Interviewer: The target is a bacterial SCP2 domain-containing protein: MATIKEVMESLPGIFKPGKAKGWNRVILFDLGGEEPSKWTLTIQDGAASVEEGETTKPRLIITGNSEHIVQMFTGEVPPMKLVNSRKVKMKGPMMDSIAFSGLWDIPKKG

The starting binder is a nanobody: EVQLVESGGGLVQPGGSLRLSCAASGFTVSDTFAAWYRQAPGKGRELVAGIFSSGDTFYADSVKGRFTISRDNAKNTLYLQMNSLRPEDTAVYYCAASVRDRDGTRRVRPYWGQGTLVTVSS

A model of the two together, with the target as the first chain:
């Protein structure tokens, strides 16, 4: 089973390449649950990078338990199910949240 | 310096098999998330298969059951075994890895190979 560290560090590699050119954003993952942690995701020039730690003025803040973030990015649970049940929350402008949701090549559980 | 070099592409008939290799240098593949992408003519690049540092794997629905991602840690090489190939698998295939910078930043960034062409045609 993938850990939250493995999942967060995979994000640059599951980011849709060349997507979101001109959309430059800093996103904070503020995670609780079994493995609490903070991660800063930077999307710039059509690429993603990630580092552990927090940032002072993120455009979006994503909160939730680490185990649910793992489920979301590994495709175990559909992202909309986690958001609708409030297990994963996004704070920030709605158009940025919508744009963010379309940036990832998440496998579908078969 | 981080480098990824793909090989093994070529022309193959439908139903055939190919094995792609991605030789990595400047980092240890088993410490990273590594993946294969492909880009068909006129389309965007799409994820085909990925492998976490733990060894857990995942696949796009379109290739599940036909493709297998693996790695050889002694050779620092990522593989994609492609079986039961179809014309729609025709694409340039890219190796990618999420690698942590060592130069005083802690940022994890994507690195790409230059691609290897797979053509599936009768």
């Amino acid at each position: 089973m993938a850990t939250i560290k493995e999942v967060m560090e995979s994000l640059p590699g599951i980011f849709k390449p060349g997507k979101a050119k001109g959309w430059n954003r800093v996103i904070l993952f503020d995670l609780g649950g079994e493995e609490p942690s903070k991660w800063t995701l930077t999307i710039q020039d059509g690429a993603a990078s990630v580092e552990e730690g927090e940032t002072t003025k993120p455009r979006l803040i994503i909160t939730g338990n680490s185990e649910h973030i793992v489920q979301m990015f590994t495709g175990e649970v559909p992202p909309m199910k986690l958001v609708n049940s409030r297990k994963v929350k996004m704070k920030g402008p709605m158009m940025d949240s919508i744009a963010f949701s379309g940036l990832w090549d998440i496998p579908k559980k078969g | 310096e981080v480098q990824l070099v793909e090989s093994g592409g070529g022309l193959v008939q439908p139903g055939g098999s190919l094995r792609l290799s991605c030789a990595a240098s400047g980092f240890t593949v088993s410490d990273t998330f590594a993946a294969w992408y492909r880009q068909a003519p006129g389309k965007g690049r799409e994820l085909v298969a990925g492998i976490f540092s733990s060894g857990d794997t995942f696949y796009a629905d379109s290739v599940k059951g036909r493709f297998t991602i693996s790695r050889d840690n002694a050779k620092n090489t990522l593989y994609l075994q492609m079986n039961s190939l179809r014309p729609e698998d025709t694409a340039v295939y890219y190796c990618a890895a999420s690698v942590r910078d060592r130069d005083g930043t802690r940022r994890v960034r994507p690195y790409w190979g230059q691609g290897t062409l797979v053509t599936v045609s009768s």

Where do they meet?

Designer: All structures and outcomes here are computed predictions, so real binding may differ. Numbering is sequential along each chain, without an antibody scheme. The binder's CDR1 and CDR2 loops cover the target's helical stretch from E6 to I14, with CDR2 also reaching target P107. CDR3 lies across target E9, P12 and the strand at S49 to E51.

Interviewer: With that design as the template, what does R107E+R109W do in CDR3?

Designer: Binder R107 rests on target S49 and forms a salt bridge with E51, while binder R109 only grazes target P12 and S49. The predicted effect is strongly negative. No reliable pose emerges. Repulsion from target E51 is plausible, but the bulky tryptophan could also contribute.

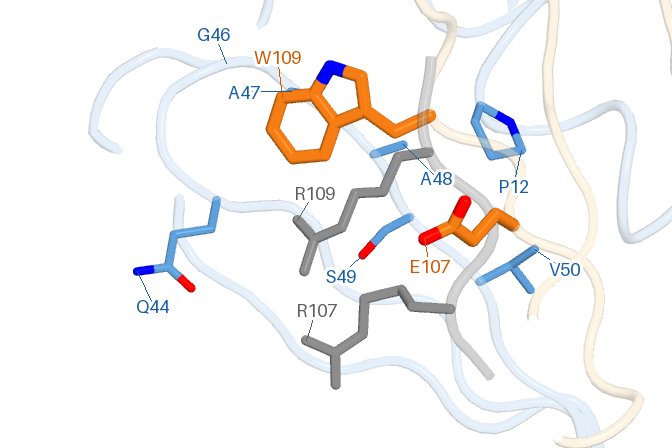
R107E+R109W laid onto the earlier pose near target P12 and S49, with old side chains gray, new ones orange and target residues blue. Dashes in these pictures mark polar contacts in a single prediction; the text follows the consensus of the predictions, so the two can differ.

Interviewer: And V108K, between those positions?

Designer: Binder V108 packs against target E9 and V50, pairing backbones with V50. Here the predicted effect is sharply negative. The candidate cannot be placed confidently, perhaps because a long, charged lysine disrupts a pairing that suits compact, strand-favoring valine.

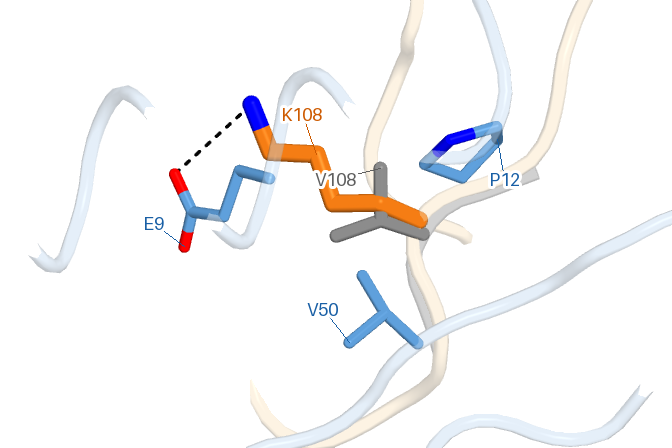
V108K beside target E9, P12 and V50.

Interviewer: What about F58R in CDR2?

Designer: Binder F58 leans on target P107. The replacement has a positive predicted effect, and this candidate becomes the template. Arginine hydrogen-bonds to the target's T74 backbone and lies along P107, K108 and K109, while binder Y59 and D61 also engage target K108. Its length and polar tip probably let it secure both patches.

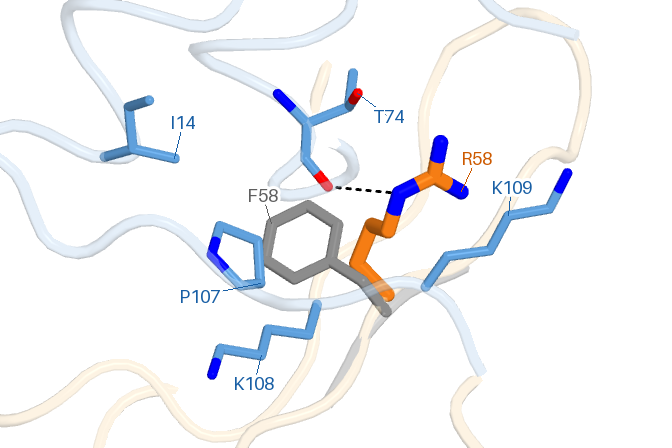
F58R with target T74 and P107 to K109.

Interviewer: How does R100K fare in CDR3?

Designer: Binder R100 makes a salt bridge with target E9, close to the like-charged K5. The predicted effect is neutral, so arginine stays. Lysine reproduces both interactions, suggesting that either positive side chain serves.

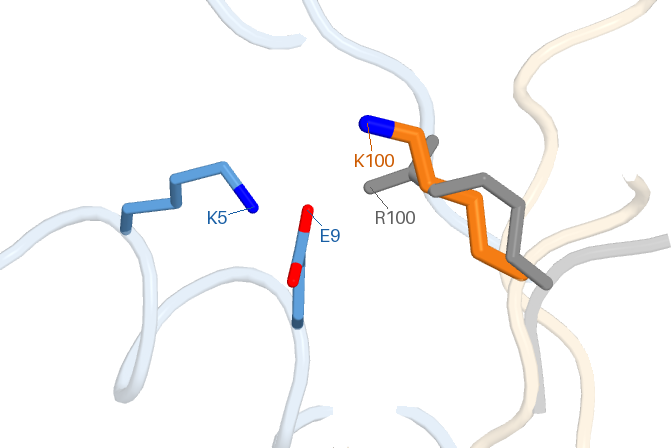
R100K near target K5 and E9.

Interviewer: What happens with R58T?

Designer: Binder R58 spans the target's T74 backbone and P107 to K109. The predicted effect is negative. Threonine keeps target P107 and bonds to the K108 backbone, but seems too short to reach T74. Binder Y59 also loses its backbone bond.

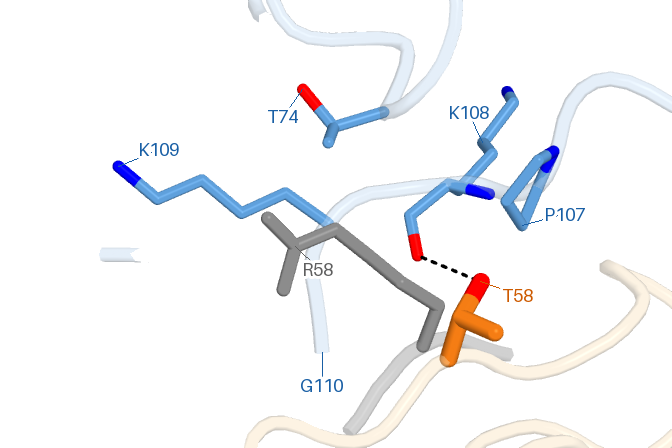
R58T alongside target T74, P107 and K108.

Interviewer: And D56L, also in CDR2?

Designer: Binder D56 hydrogen-bonds to the backbone of target A2. With a neutral predicted effect, the replacement is not kept. Leucine merely brushes target T74, so the lost bond apparently matters little.

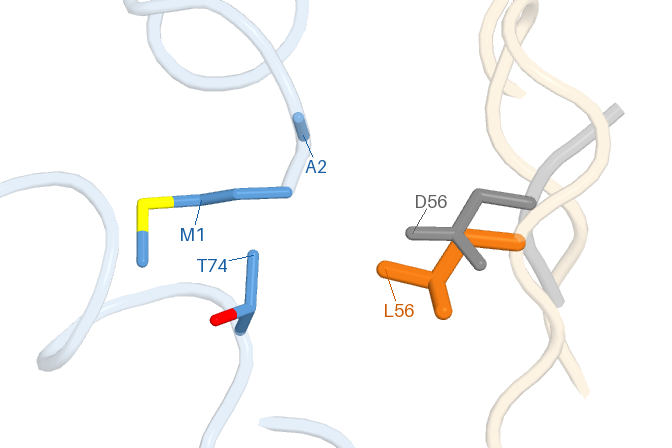
D56L near target M1, A2 and T74.

Interviewer: What does R58Q do?

Designer: The arginine bonds to target T74 and runs along P107 to K109. This candidate shows a negative predicted effect. Glutamine retains the bond and the P107 contact but leaves target K108 and K109, suggesting that the bond alone is insufficient.

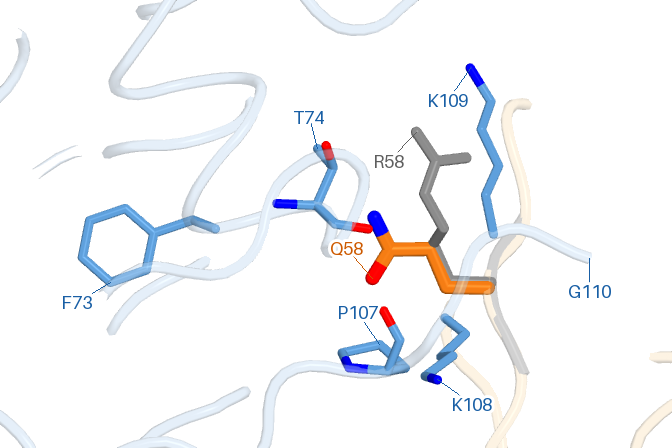
R58Q with target T74 and P107 to G110.

Interviewer: How about S98F+R100S+P110A in CDR3?

Designer: Binder S98 bonds to the backbone of target E9 and G13, R100 pairs with target E9, and P110 sits on target P12. Together, their predicted effect is strongly negative. There is no dependable pose. Crowding by phenylalanine, lost charge pairing and reduced packing are all possible causes.

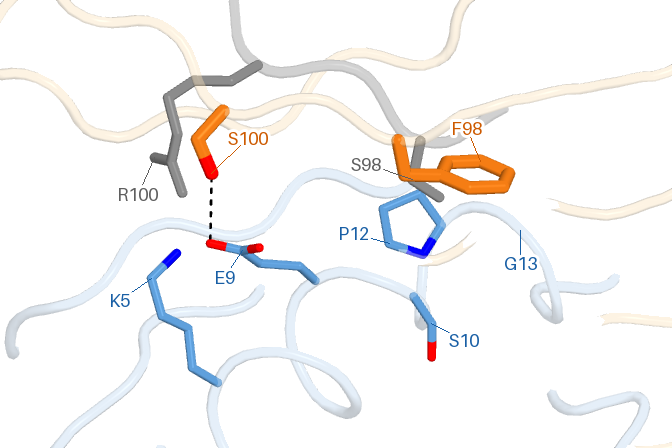
S98F+R100S near target E9, P12 and G13.

Interviewer: And V99A in the same loop?

Designer: Binder V99 has no stable contact with the target. The predicted effect is positive, and A99 enters the template. Alanine makes none either, though binder S53 gains packing on target E6, and S98 on target P12. The benefit may be indirect, through loop shape.

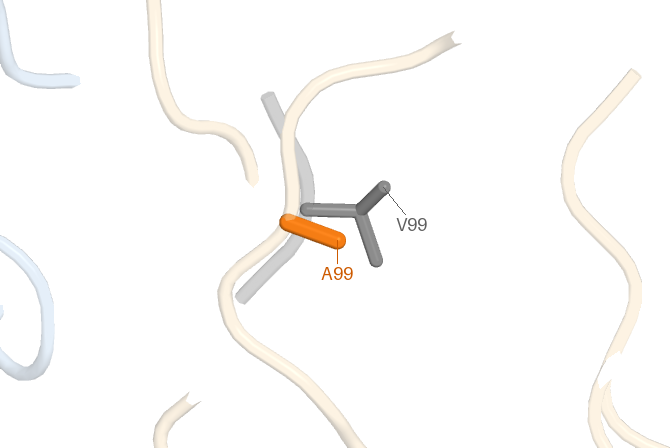
V99A, with no target residue close enough to draw.

Interviewer: What does R58Q do on this template?

Designer: Binder R58 now adds a salt bridge with target E76 to its earlier contacts. This time the predicted effect is strongly negative. Glutamine keeps target T74 and P107 but loses E76, K108 and K109. The missing charge pair may explain the larger cost.

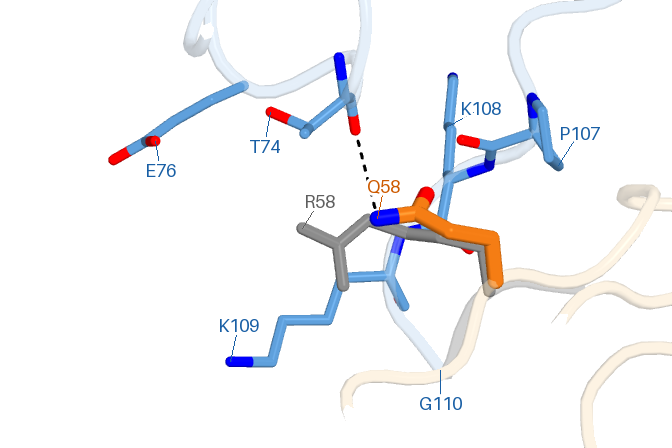
R58Q beside target T74, E76 and P107 to K109.

Interviewer: What about R100P?

Designer: Binder R100 still pairs with target E9, near K5. A negative effect is predicted. Proline makes no lasting contact, so it probably suffers from losing the salt bridge that lysine preserves, and may also constrain the loop.

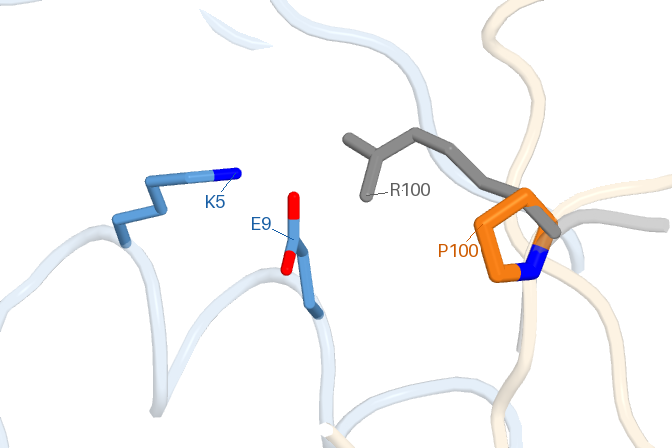
R100P near target K5 and E9.

Interviewer: And S53D in CDR2?

Designer: Binder S53 touches target E6 and hydrogen-bonds to it. The predicted effect comes out negative. Aspartate still touches E6, but trades the bond for likely repulsion between acids. Binder R58 also loses its bridge to target E76.

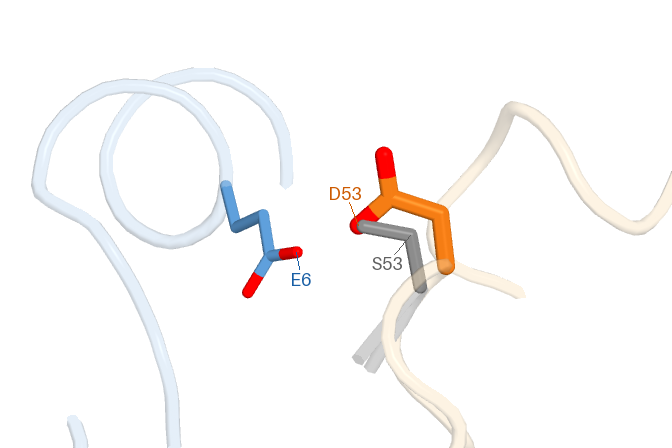
S53D next to target E6.

Interviewer: How does R107G fare?

Designer: Binder R107 lies on target S49 and pairs with E51. For this candidate the predicted effect is negative. Glycine only skims target V50 and E51. Lost side-chain contact and a floppier loop could both matter.

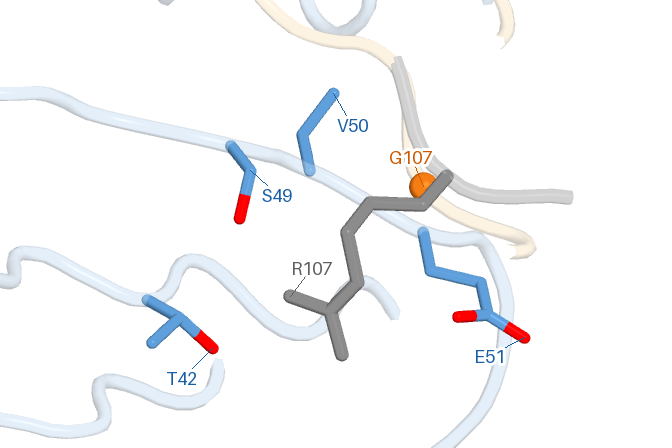
R107G with target S49, V50 and E51.

Interviewer: What comes of S53P+S98A?

Designer: Binder S53 bonds to target E6, while S98 bonds to the target backbone at E9, S10 and G13 and touches P12. The pair has a positive predicted effect, and both join the template. Those hydrogen bonds vanish, while packing on target E6 and P12 remains and binder R107 gains a bond to target T42. Better loop shape may contribute, but neither replacement can be credited alone.

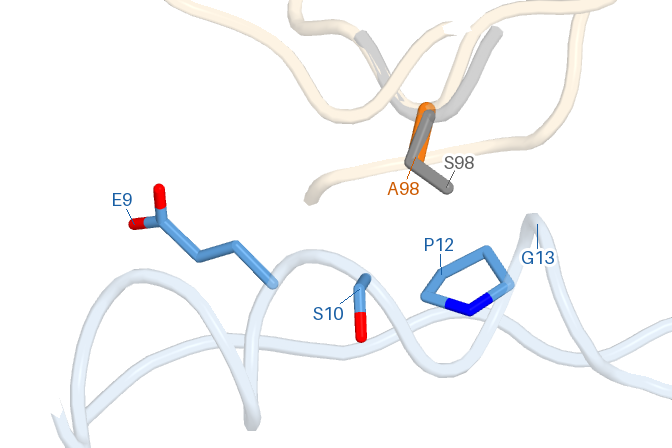
S98A beside target E9, S10, P12 and G13.

Interviewer: And R58A+R107Y?

Designer: Binder R58 holds target T74 and P107 to K109, and binder R107 contacts target T42, S49 and E51. The predicted effect is heavily negative. No trustworthy pose remains, possibly because two separate parts of the interface are disturbed at once.

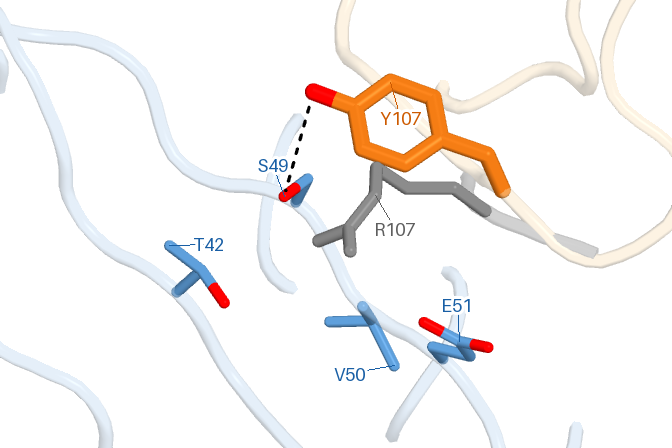
R107Y near target T42, S49 and E51.

Interviewer: What about A34M+G104N+T105G?

Designer: Binder A34 in CDR1 and G104 and T105 in CDR3 all lack steady target contacts. The predicted effect is positive, so all three are carried forward. Binder N104 hydrogen-bonds to target E51, while M34 and G105 stay out of steady contact. Binder R107 loses its hydrogen bonds and salt bridge. CDR3 may settle differently along the strand, though individual contributions cannot be separated.

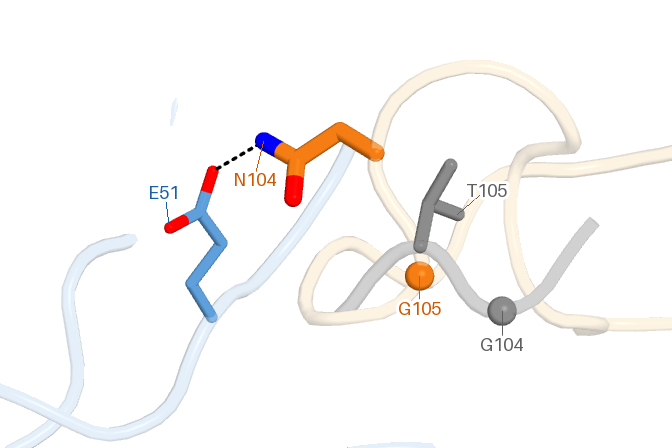
G104N+T105G near target E51, with the old binder laid onto the new pose.

Interviewer: Which candidate is best overall?

Designer: That one, carrying A34M+S53P+F58R+S98A+V99A+G104N+T105G. It is predicted to be far better than the start, with a confidently modelled interface. Its sequence is: EVQLVESGGGLVQPGGSLRLSCAASGFTVSDTFMAWYRQAPGKGRELVAGIFPSGDTRYADSVKGRFTISRDNAKNTLYLQMNSLRPEDTAVYYCAAAARDRDNGRRVRPYWGQGTLVTVSS

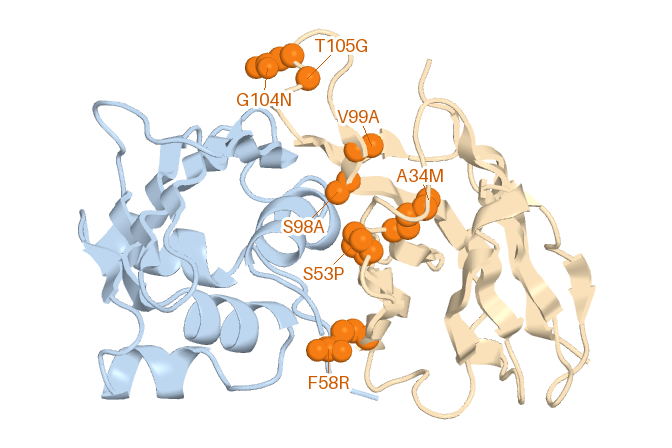
The whole final complex, target pale blue and binder pale orange, with side chains that differ from the start as orange spheres.

Interviewer: So what does this target want from a binder?

Designer: The predictions favor arginine at binder position 58, reaching from target T74 to the P107 to K109 loop, and valine at 108, paired with target V50. They prefer a positive side chain at 100 facing target E9, and arginine over glycine at 107. Alanine is favored at 99, while P53 with A98, and M34 with N104 and G105, are supported only as groups. Binder aromatics F33 and F52 cover the helical stretch, and framework Y37, R45 and W112 meet target P17, though none is varied.

The predictions disfavor shorter, uncharged side chains at binder position 58, lysine at 108, proline at 100, and aspartate at 53 beside target E6.